Mutations in an antibody Fv against a DUF910 family protein

The target is a DUF910 family protein from Bacilli, possibly a single domain of it. The site joins its N-terminus to a helical stretch rich in lysine and arginine.

Target sequence: MKTVYDVRQLLKKYGTFVYTGDRIGDIELMEMEIDDLFSYKFIHQDDYTFAKLILRKERTRLSRREEKW

Starting Fv: VH: EVKLEESGGGLVQPGGSMKLSCVASGFTSDYISINWVRQSPEKGLEWVAEIQMDGDLQVTYYAESVKGRFTISSDKSKRSVYLQMNNLRAEDTGIYFCSLDDGLDDYWGQGTLVTVSS VL: QAVVTQESALTTSPGETVTLTCRSSTGAVTDDHYANWVQEKPDHLFTGLIGGTNNRIPGVPARFSGSLIGDKAALTITGAQTDDEAIYFCALIIGDDSVFGGGTKLTVL

Co-folded model of the target and the binder:
Amino acid sequence: MKTVYDVRQLLKKYGTFVYTGDRIGDIELMEMEIDDLFSYKFIHQDDYTFAKLILRKERTRLSRREEKW
Amino acid sequence: EVKLEESGGGLVQPGGSMKLSCVASGFTSDYISINWVRQSPEKGLEWVAEIQMDGDLQVTYYAESVKGRFTISSDKSKRSVYLQMNNLRAEDTGIYFCSLDDGLDDYWGQGTLVTVSS
Amino acid sequence: QAVVTQESALTTSPGETVTLTCRSSTGAVTDDHYANWVQEKPDHLFTGLIGGTNNRIPGVPARFSGSLIGDKAALTITGAQTDDEAIYFCALIIGDDSVFGGGTKLTVL
Repeated sequence: MKTVYDVRQLLKKYGTFVYTGDRIGDIELMEMEIDDLFSYKFIHQDDYTFAKLILRKERTRLSRREEKW
Repeated sequence: EVKLEESGGGLVQPGGSMKLSCVASGFTSDYISINWVRQSPEKGLEWVAEIQMDGDLQVTYYAESVKGRFTISSDKSKRSVYLQMNNLRAEDTGIYFCSLDDGLDDYWGQGTLVTVSS
Repeated sequence: QAVVTQESALTTSPGETVTLTCRSSTGAVTDDHYANWVQEKPDHLFTGLIGGTNNRIPGVPARFSGSLIGDKAALTITGAQTDDEAIYFCALIIGDDSVFGGGTKLTVL
């Protein structure tokens, strides 16, 4: 698991679909859904850590793109 | 200014071990990624391993050709990332670069030569 | 095994626009492949140019741009200069791997 696509597939497996039309907003909602799945013990520490780092990387990339404007 | 310096390369026999170091400074992001990439005449550029870090969270990735033989690790107190290479083979010969990705930017070191030969 | 393919060599002239491409054997290149472009100059001097498809790295001249064109990632040099003569590599994330292309040697005459 290494990309945002892989995180979306993980969320889809648990019946979650995140689409708001705002990429940064979508990343933030996916972070919250991953936190929920971990807190309810649907996913283990490894999947949690991979997903959190993937989403953090994408959030950082999107924030830096906006700053360069 | 981001600076990367690789060290630890040299000559080693097949089956031997070697540890490479990458000292990184000048980055300001809490999220960073350090990659090891090697260059050889036969294979060109080849990605070897990655460590991603954000605060206390950390994950590692390995190319299939090095899984089980190589280990990437970090020591934040020394601003260092390491590549422990075991059971070295002739095809591991090359110039090893570390690169830093802080979420958008990509910085490269000067490289350190690893030669695996009898 | 995924293969990333680039043009072996391209020739351009000072002031011209040239486009280098990066193709994946697994299908269309998208933003999820995180296309990255790196310049190599003599004595193994690597400089990052473009990250994440189209993000120009700080300090990189504005003549360098990244994009997706059709099913490929692309690096465009608008107004090539003689010091742009170099080897250009792309890398794509495919599965858990970063996969480099073979590099494009750009000659500026």

All structures here are modeled, so every effect on binding is a prediction and not a measurement. Binder residues are marked VH or VL and numbered sequentially along each chain; unmarked residues belong to the target.

Initially, CDR-H2 covers Thr49, Phe50 and Leu53, while acidic VH side chains pair with Lys2, Arg56, Lys57, Arg64 and Lys68. VL meets the N-terminus and the helix around Arg61 and Arg65.

1. VH D54Y, in CDR-H2, decreases predicted affinity relative to the start, which remains the running best. The aspartate forms a salt bridge with Arg56; tyrosine still lies against that arginine but offers only a neutral hydrogen bond, probably a poorer match for its charge. The VL Gly52 backbone also loses its hydrogen bond to Arg61.

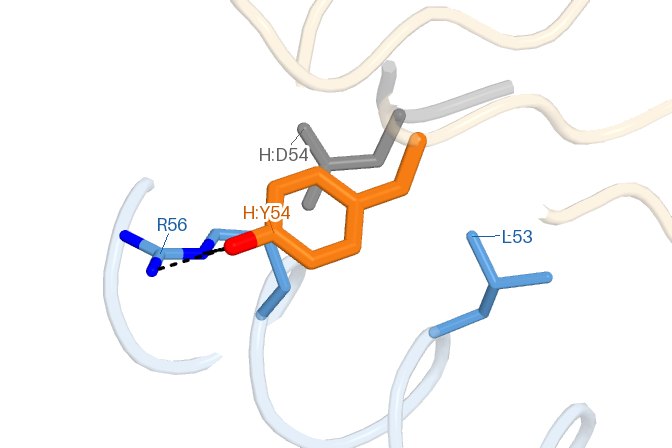
VH D54Y beside Leu53 and Arg56, with the old side chain gray, the new one orange and target residues blue. Each close-up shows one of several predicted models, with close polar atoms joined by dashes; only those that persist from model to model count as bonds in the text.

2. VH S33D, in CDR-H1, increases predicted affinity and becomes the running best. Serine has no lasting contact, whereas aspartate forms a salt bridge with Lys57. This charge pair apparently outweighs the loss of hydrogen bonds from VL Tyr34 to Glu58 and from the VL Gly52 backbone to Arg65.

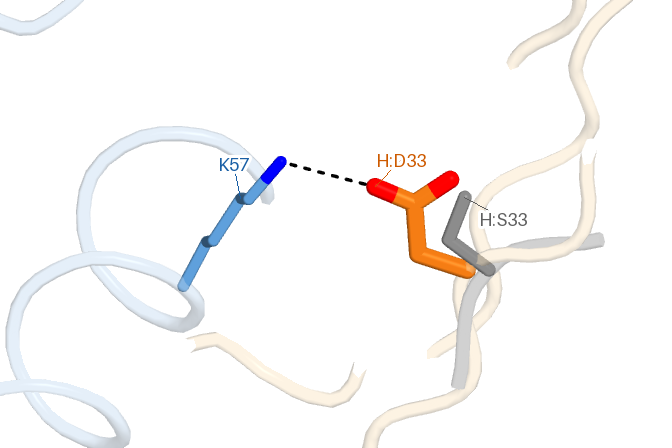
VH S33D beside target Lys57.

3. With VL G51N in the framework, N55F in CDR-L2 and S98W in CDR-L3, the design is expected to be a stronger binder, and all three are carried forward. VL Phe55 keeps the packing against Arg65 without the asparagine's hydrogen bond. VL Asn51 now grazes Arg61, and VL Trp98, like the serine, only brushes Lys2. Packing elsewhere grows at Lys68 and Thr3 and lapses at Tyr5. No single mutation can be credited.

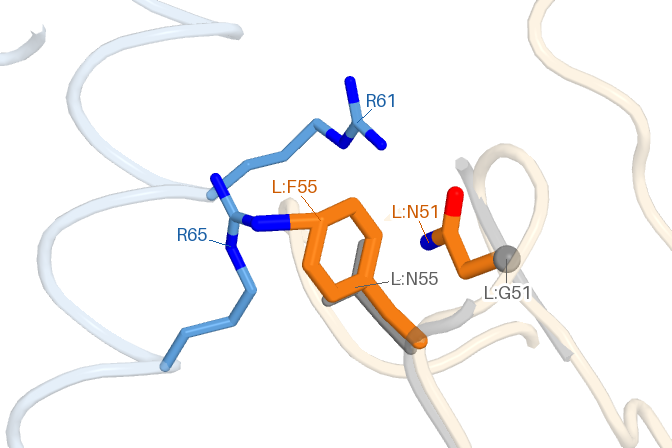
VL N55F and G51N with target Arg61 and Arg65.

4. VH G103A, in CDR-H3, leaves predicted affinity about the same and is not kept. The added methyl group rests against Thr60 and Arg61, which glycine hardly reaches, but VH Leu104 loses its packing with Lys68. The two changes may cancel.

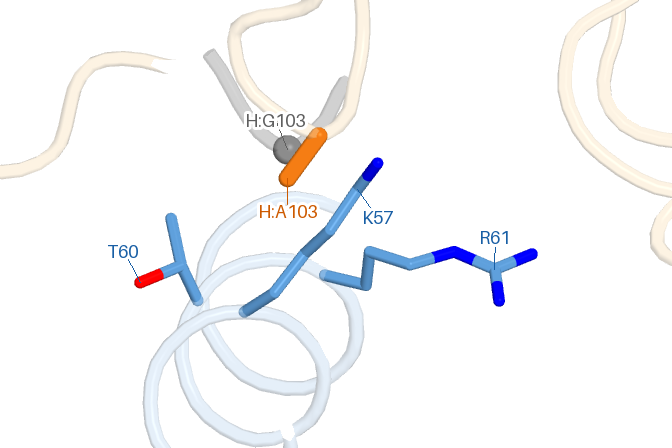
VH G103A near target Lys57, Thr60 and Arg61.

5. Combining VH D102E in CDR-H3 with VL D32N and Y34I in CDR-L1 decreases predicted affinity sharply, so the running best stands. VH Glu102 retains the Arg64 salt bridge, and VL Asn32 packs against Tyr5. However, VL Tyr34 lies against Thr3 and Arg61, while isoleucine only skims Thr3. The Fv shifts, and VH loses packing at Lys52, Arg64 and Lys68. Removing the ring is a plausible cause, though not an isolated one.

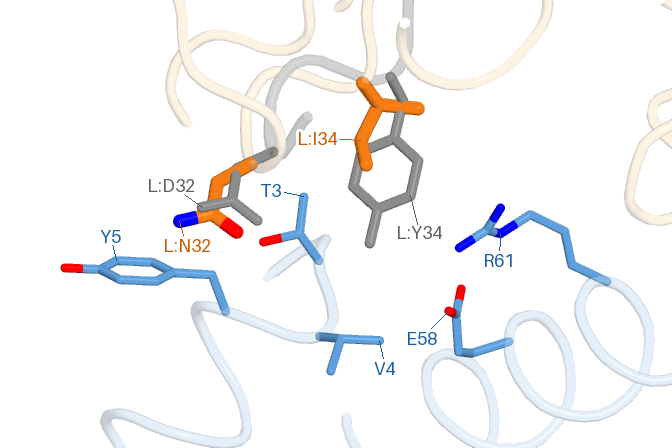
VL Y34I and D32N with target Thr3, Tyr5 and Arg61.

6. The design with VH E50D in CDR-H2, VH D101G in CDR-H3 and VL Y34R is expected to be a much weaker binder and is dropped. VH Asp50 still pairs with Lys2, but VH Gly101 forfeits a salt bridge to Lys57. VL Arg34 exchanges the ring's packing for a salt bridge to Glu58, placing positive charge beside Arg61. Lost pairing, lost packing and repulsion could each contribute, despite a new bridge from VH Asp106 to Arg64.

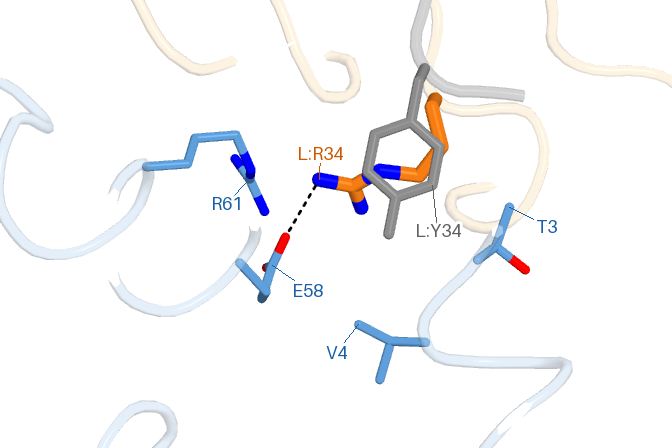
VL Y34R among target Thr3, Val4, Glu58 and Arg61.

7. With VL D96E, in CDR-L3, predicted affinity is essentially unchanged, as is the running best. Glutamate preserves the hydrogen bonds to Met1 and Lys2 and avoids the aspartate's close approach to Asp6, suggesting that this like-charge pair costs little.

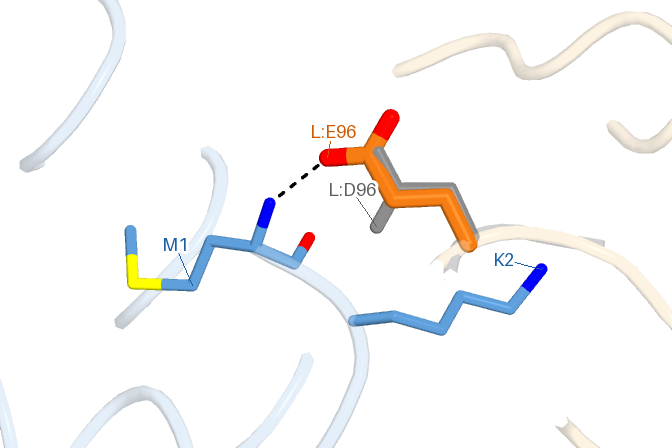
VL D96E beside target Met1 and Lys2.

8. VH Y31Q, in CDR-H1, has little effect on predicted affinity and is not adopted. Tyrosine lies across Leu53, Arg56 and Lys57; glutamine instead packs against Thr60 and hydrogen-bonds to it. One set of contacts seems to compensate for the other.

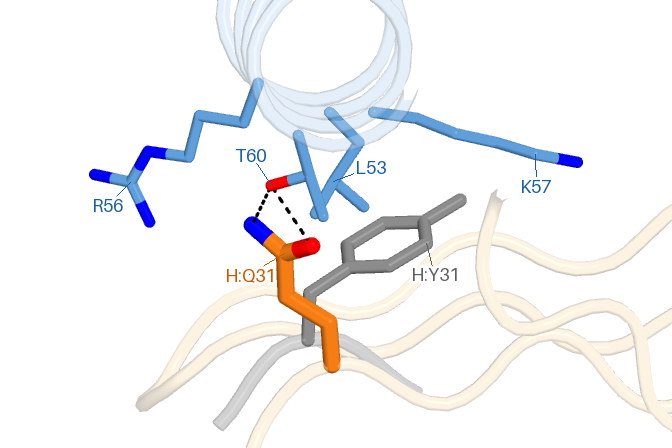
VH Y31Q with target Leu53, Arg56, Lys57 and Thr60.

9. Together, VH Y31I, VH D102T and VL D96L give about the same predicted affinity, and none is retained. VH Ile31 keeps Arg56 and Lys57 but trades Leu53 for Thr60. VH Thr102 loses the Arg64 salt bridge while preserving the backbone hydrogen bond. VL Leu96 replaces a hydrogen bond to Met1 with packing. The individual effects may be small or offsetting.

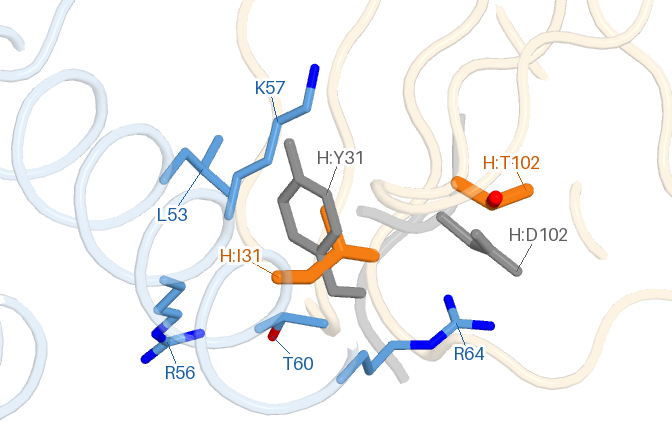
VH Y31I and D102T with target Arg56, Lys57, Thr60 and Arg64.

10. When VH Y31W joins VL N51K and the CDR-L3 mutation VL D97W, predicted affinity decreases, and the set is discarded. VH Trp31 packs only against Lys57, giving up Leu53 and Arg56, perhaps because the larger ring fits poorly. VL Lys51 loses a faint contact with Arg61, and VL Trp97 remains marginal at Lys2. Both VL mutations also make the Fv more positive, which may be unfavorable at this basic site.

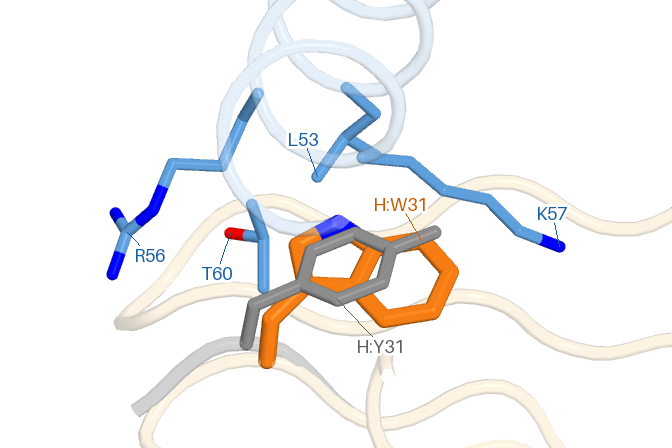
VH Y31W near target Leu53, Arg56, Lys57 and Thr60.

11. VH Y31F is expected to give a stronger binder and enters the running best. Phenylalanine covers Leu53, Arg56 and Lys57 just as tyrosine does, so the contacts do not explain the gain. One possibility is that it avoids partly burying a hydroxyl that has no partner on the target.

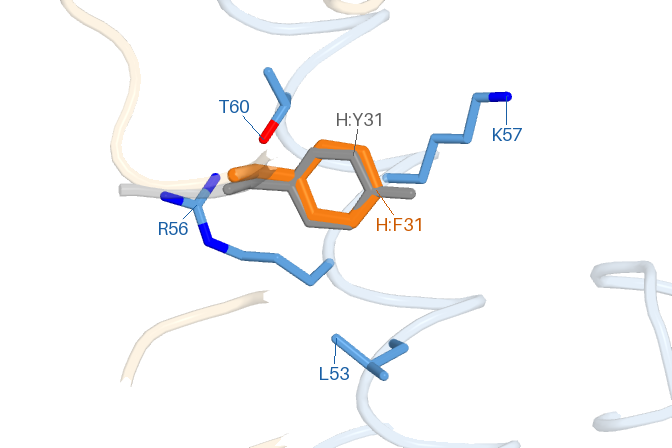
VH Y31F with target Leu53, Arg56, Lys57 and Thr60.

12. After VH Q52R, in CDR-H2, predicted affinity holds roughly level, and glutamine stays. Where glutamine only brushes the helix, arginine packs against Leu53 and hydrogen-bonds to the Lys2 backbone; VH Asp101 also gains a salt bridge to Arg61. Repulsion from nearby Lys2 and Lys57 may offset these additions.

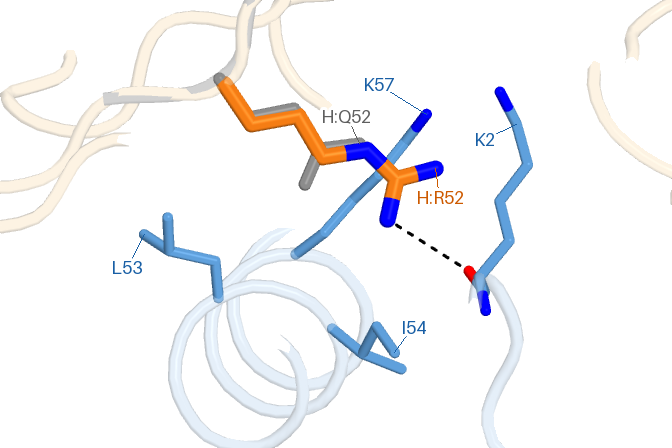
VH Q52R among target Lys2, Leu53, Ile54 and Lys57.

13. VL G95Y, in CDR-L3, makes no clear difference to predicted affinity and is left out. Both residues scarcely reach Lys2, so the ring appears to add bulk without adding interface.

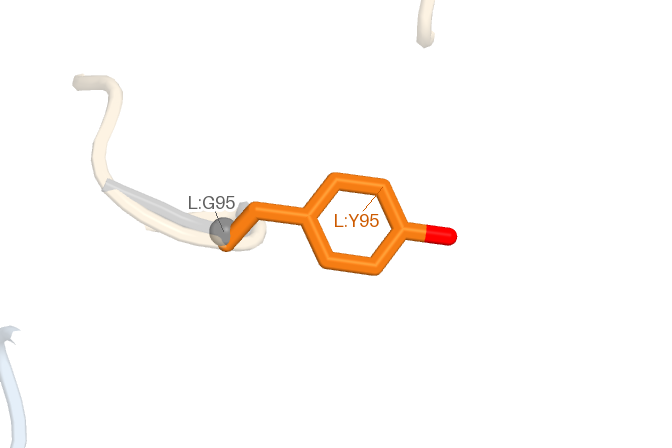
VL G95Y, with no target residue close enough to be drawn.

14. With VH D33Y, predicted affinity decreases greatly, and the running best keeps aspartate. Tyrosine packs against Lys57 but cannot replace the salt bridge. VH Phe31 moves from Leu53 to Thr60, and VH Leu57 loses Lys52. New hydrogen bonds elsewhere, to Arg64 and Glu58, apparently fail to compensate. Together with the serine comparison, this suggests a preference for negative charge here.

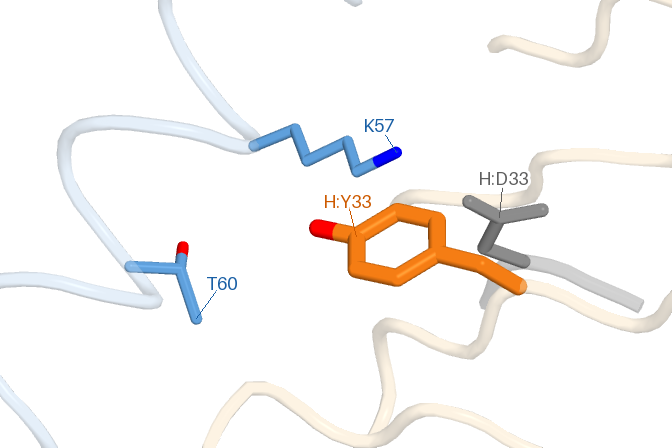
VH D33Y beside target Lys57 and Thr60.

15. The VL Y34W design is expected to bind about as strongly as the running best and does not replace it. Tryptophan stays against Arg61 and exchanges Thr3 for Lys57 and Glu58. VL Asp31 gains a salt bridge to Arg65 as VH Asp102 loses one to Arg64. Set beside the isoleucine and arginine designs, this is consistent with a preference for an aromatic ring.

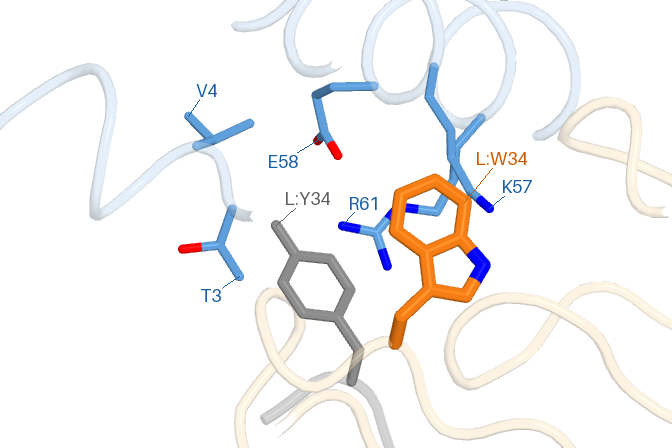
VL Y34W with target Thr3, Lys57, Glu58 and Arg61.

The best overall is design 11, carrying VH Y31F and S33D with VL G51N, N55F and S98W. It is expected to be a much stronger binder than the start, and its interface is modeled with confidence.

Final Fv: VH: EVKLEESGGGLVQPGGSMKLSCVASGFTSDFIDINWVRQSPEKGLEWVAEIQMDGDLQVTYYAESVKGRFTISSDKSKRSVYLQMNNLRAEDTGIYFCSLDDGLDDYWGQGTLVTVSS VL: QAVVTQESALTTSPGETVTLTCRSSTGAVTDDHYANWVQEKPDHLFTGLINGTNFRIPGVPARFSGSLIGDKAALTITGAQTDDEAIYFCALIIGDDWVFGGGTKLTVL

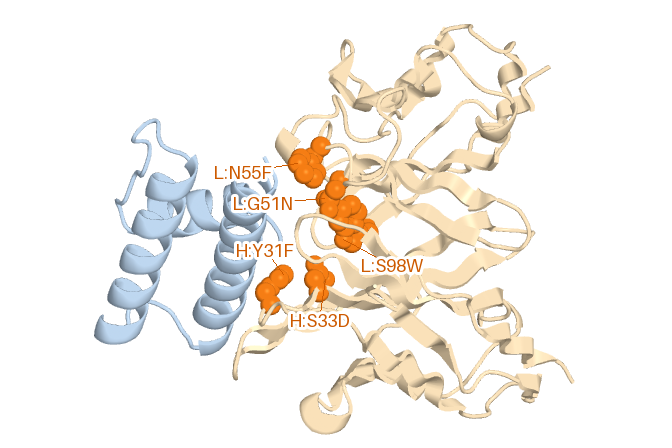
The final complex, with the target pale blue, the binder pale orange and side chains that differ from the start as orange spheres.

The predictions favor a binder that meets this target's positive charges with acidic side chains. The clearest cases are VH Asp33 at Lys57 and VH Asp54 at Arg56. VH Glu50, VH Asp101 and VH Asp102 add salt bridges to Lys2, Lys57 and Arg64, respectively, although none is tested alone.

Nonpolar packing complements these pairs. Phenylalanine is favored at VH position 31, and tyrosine or tryptophan at VL position 34. VH Leu57 and VH Val59 cover the patch around Thr49 and Leu53, while VH Tyr61 and VL Asp96 hold the N-terminus. VL Phe55, against Arg65, is supported only as a group with VL Asn51 and VL Trp98.

The models argue against replacing the acids at VH positions 33 and 54 with tyrosine and, less directly, against removing the ring at VL position 34 or adding positive charge near the target's lysines and arginines. Extra bulk or extra contacts alone do not reliably increase predicted affinity.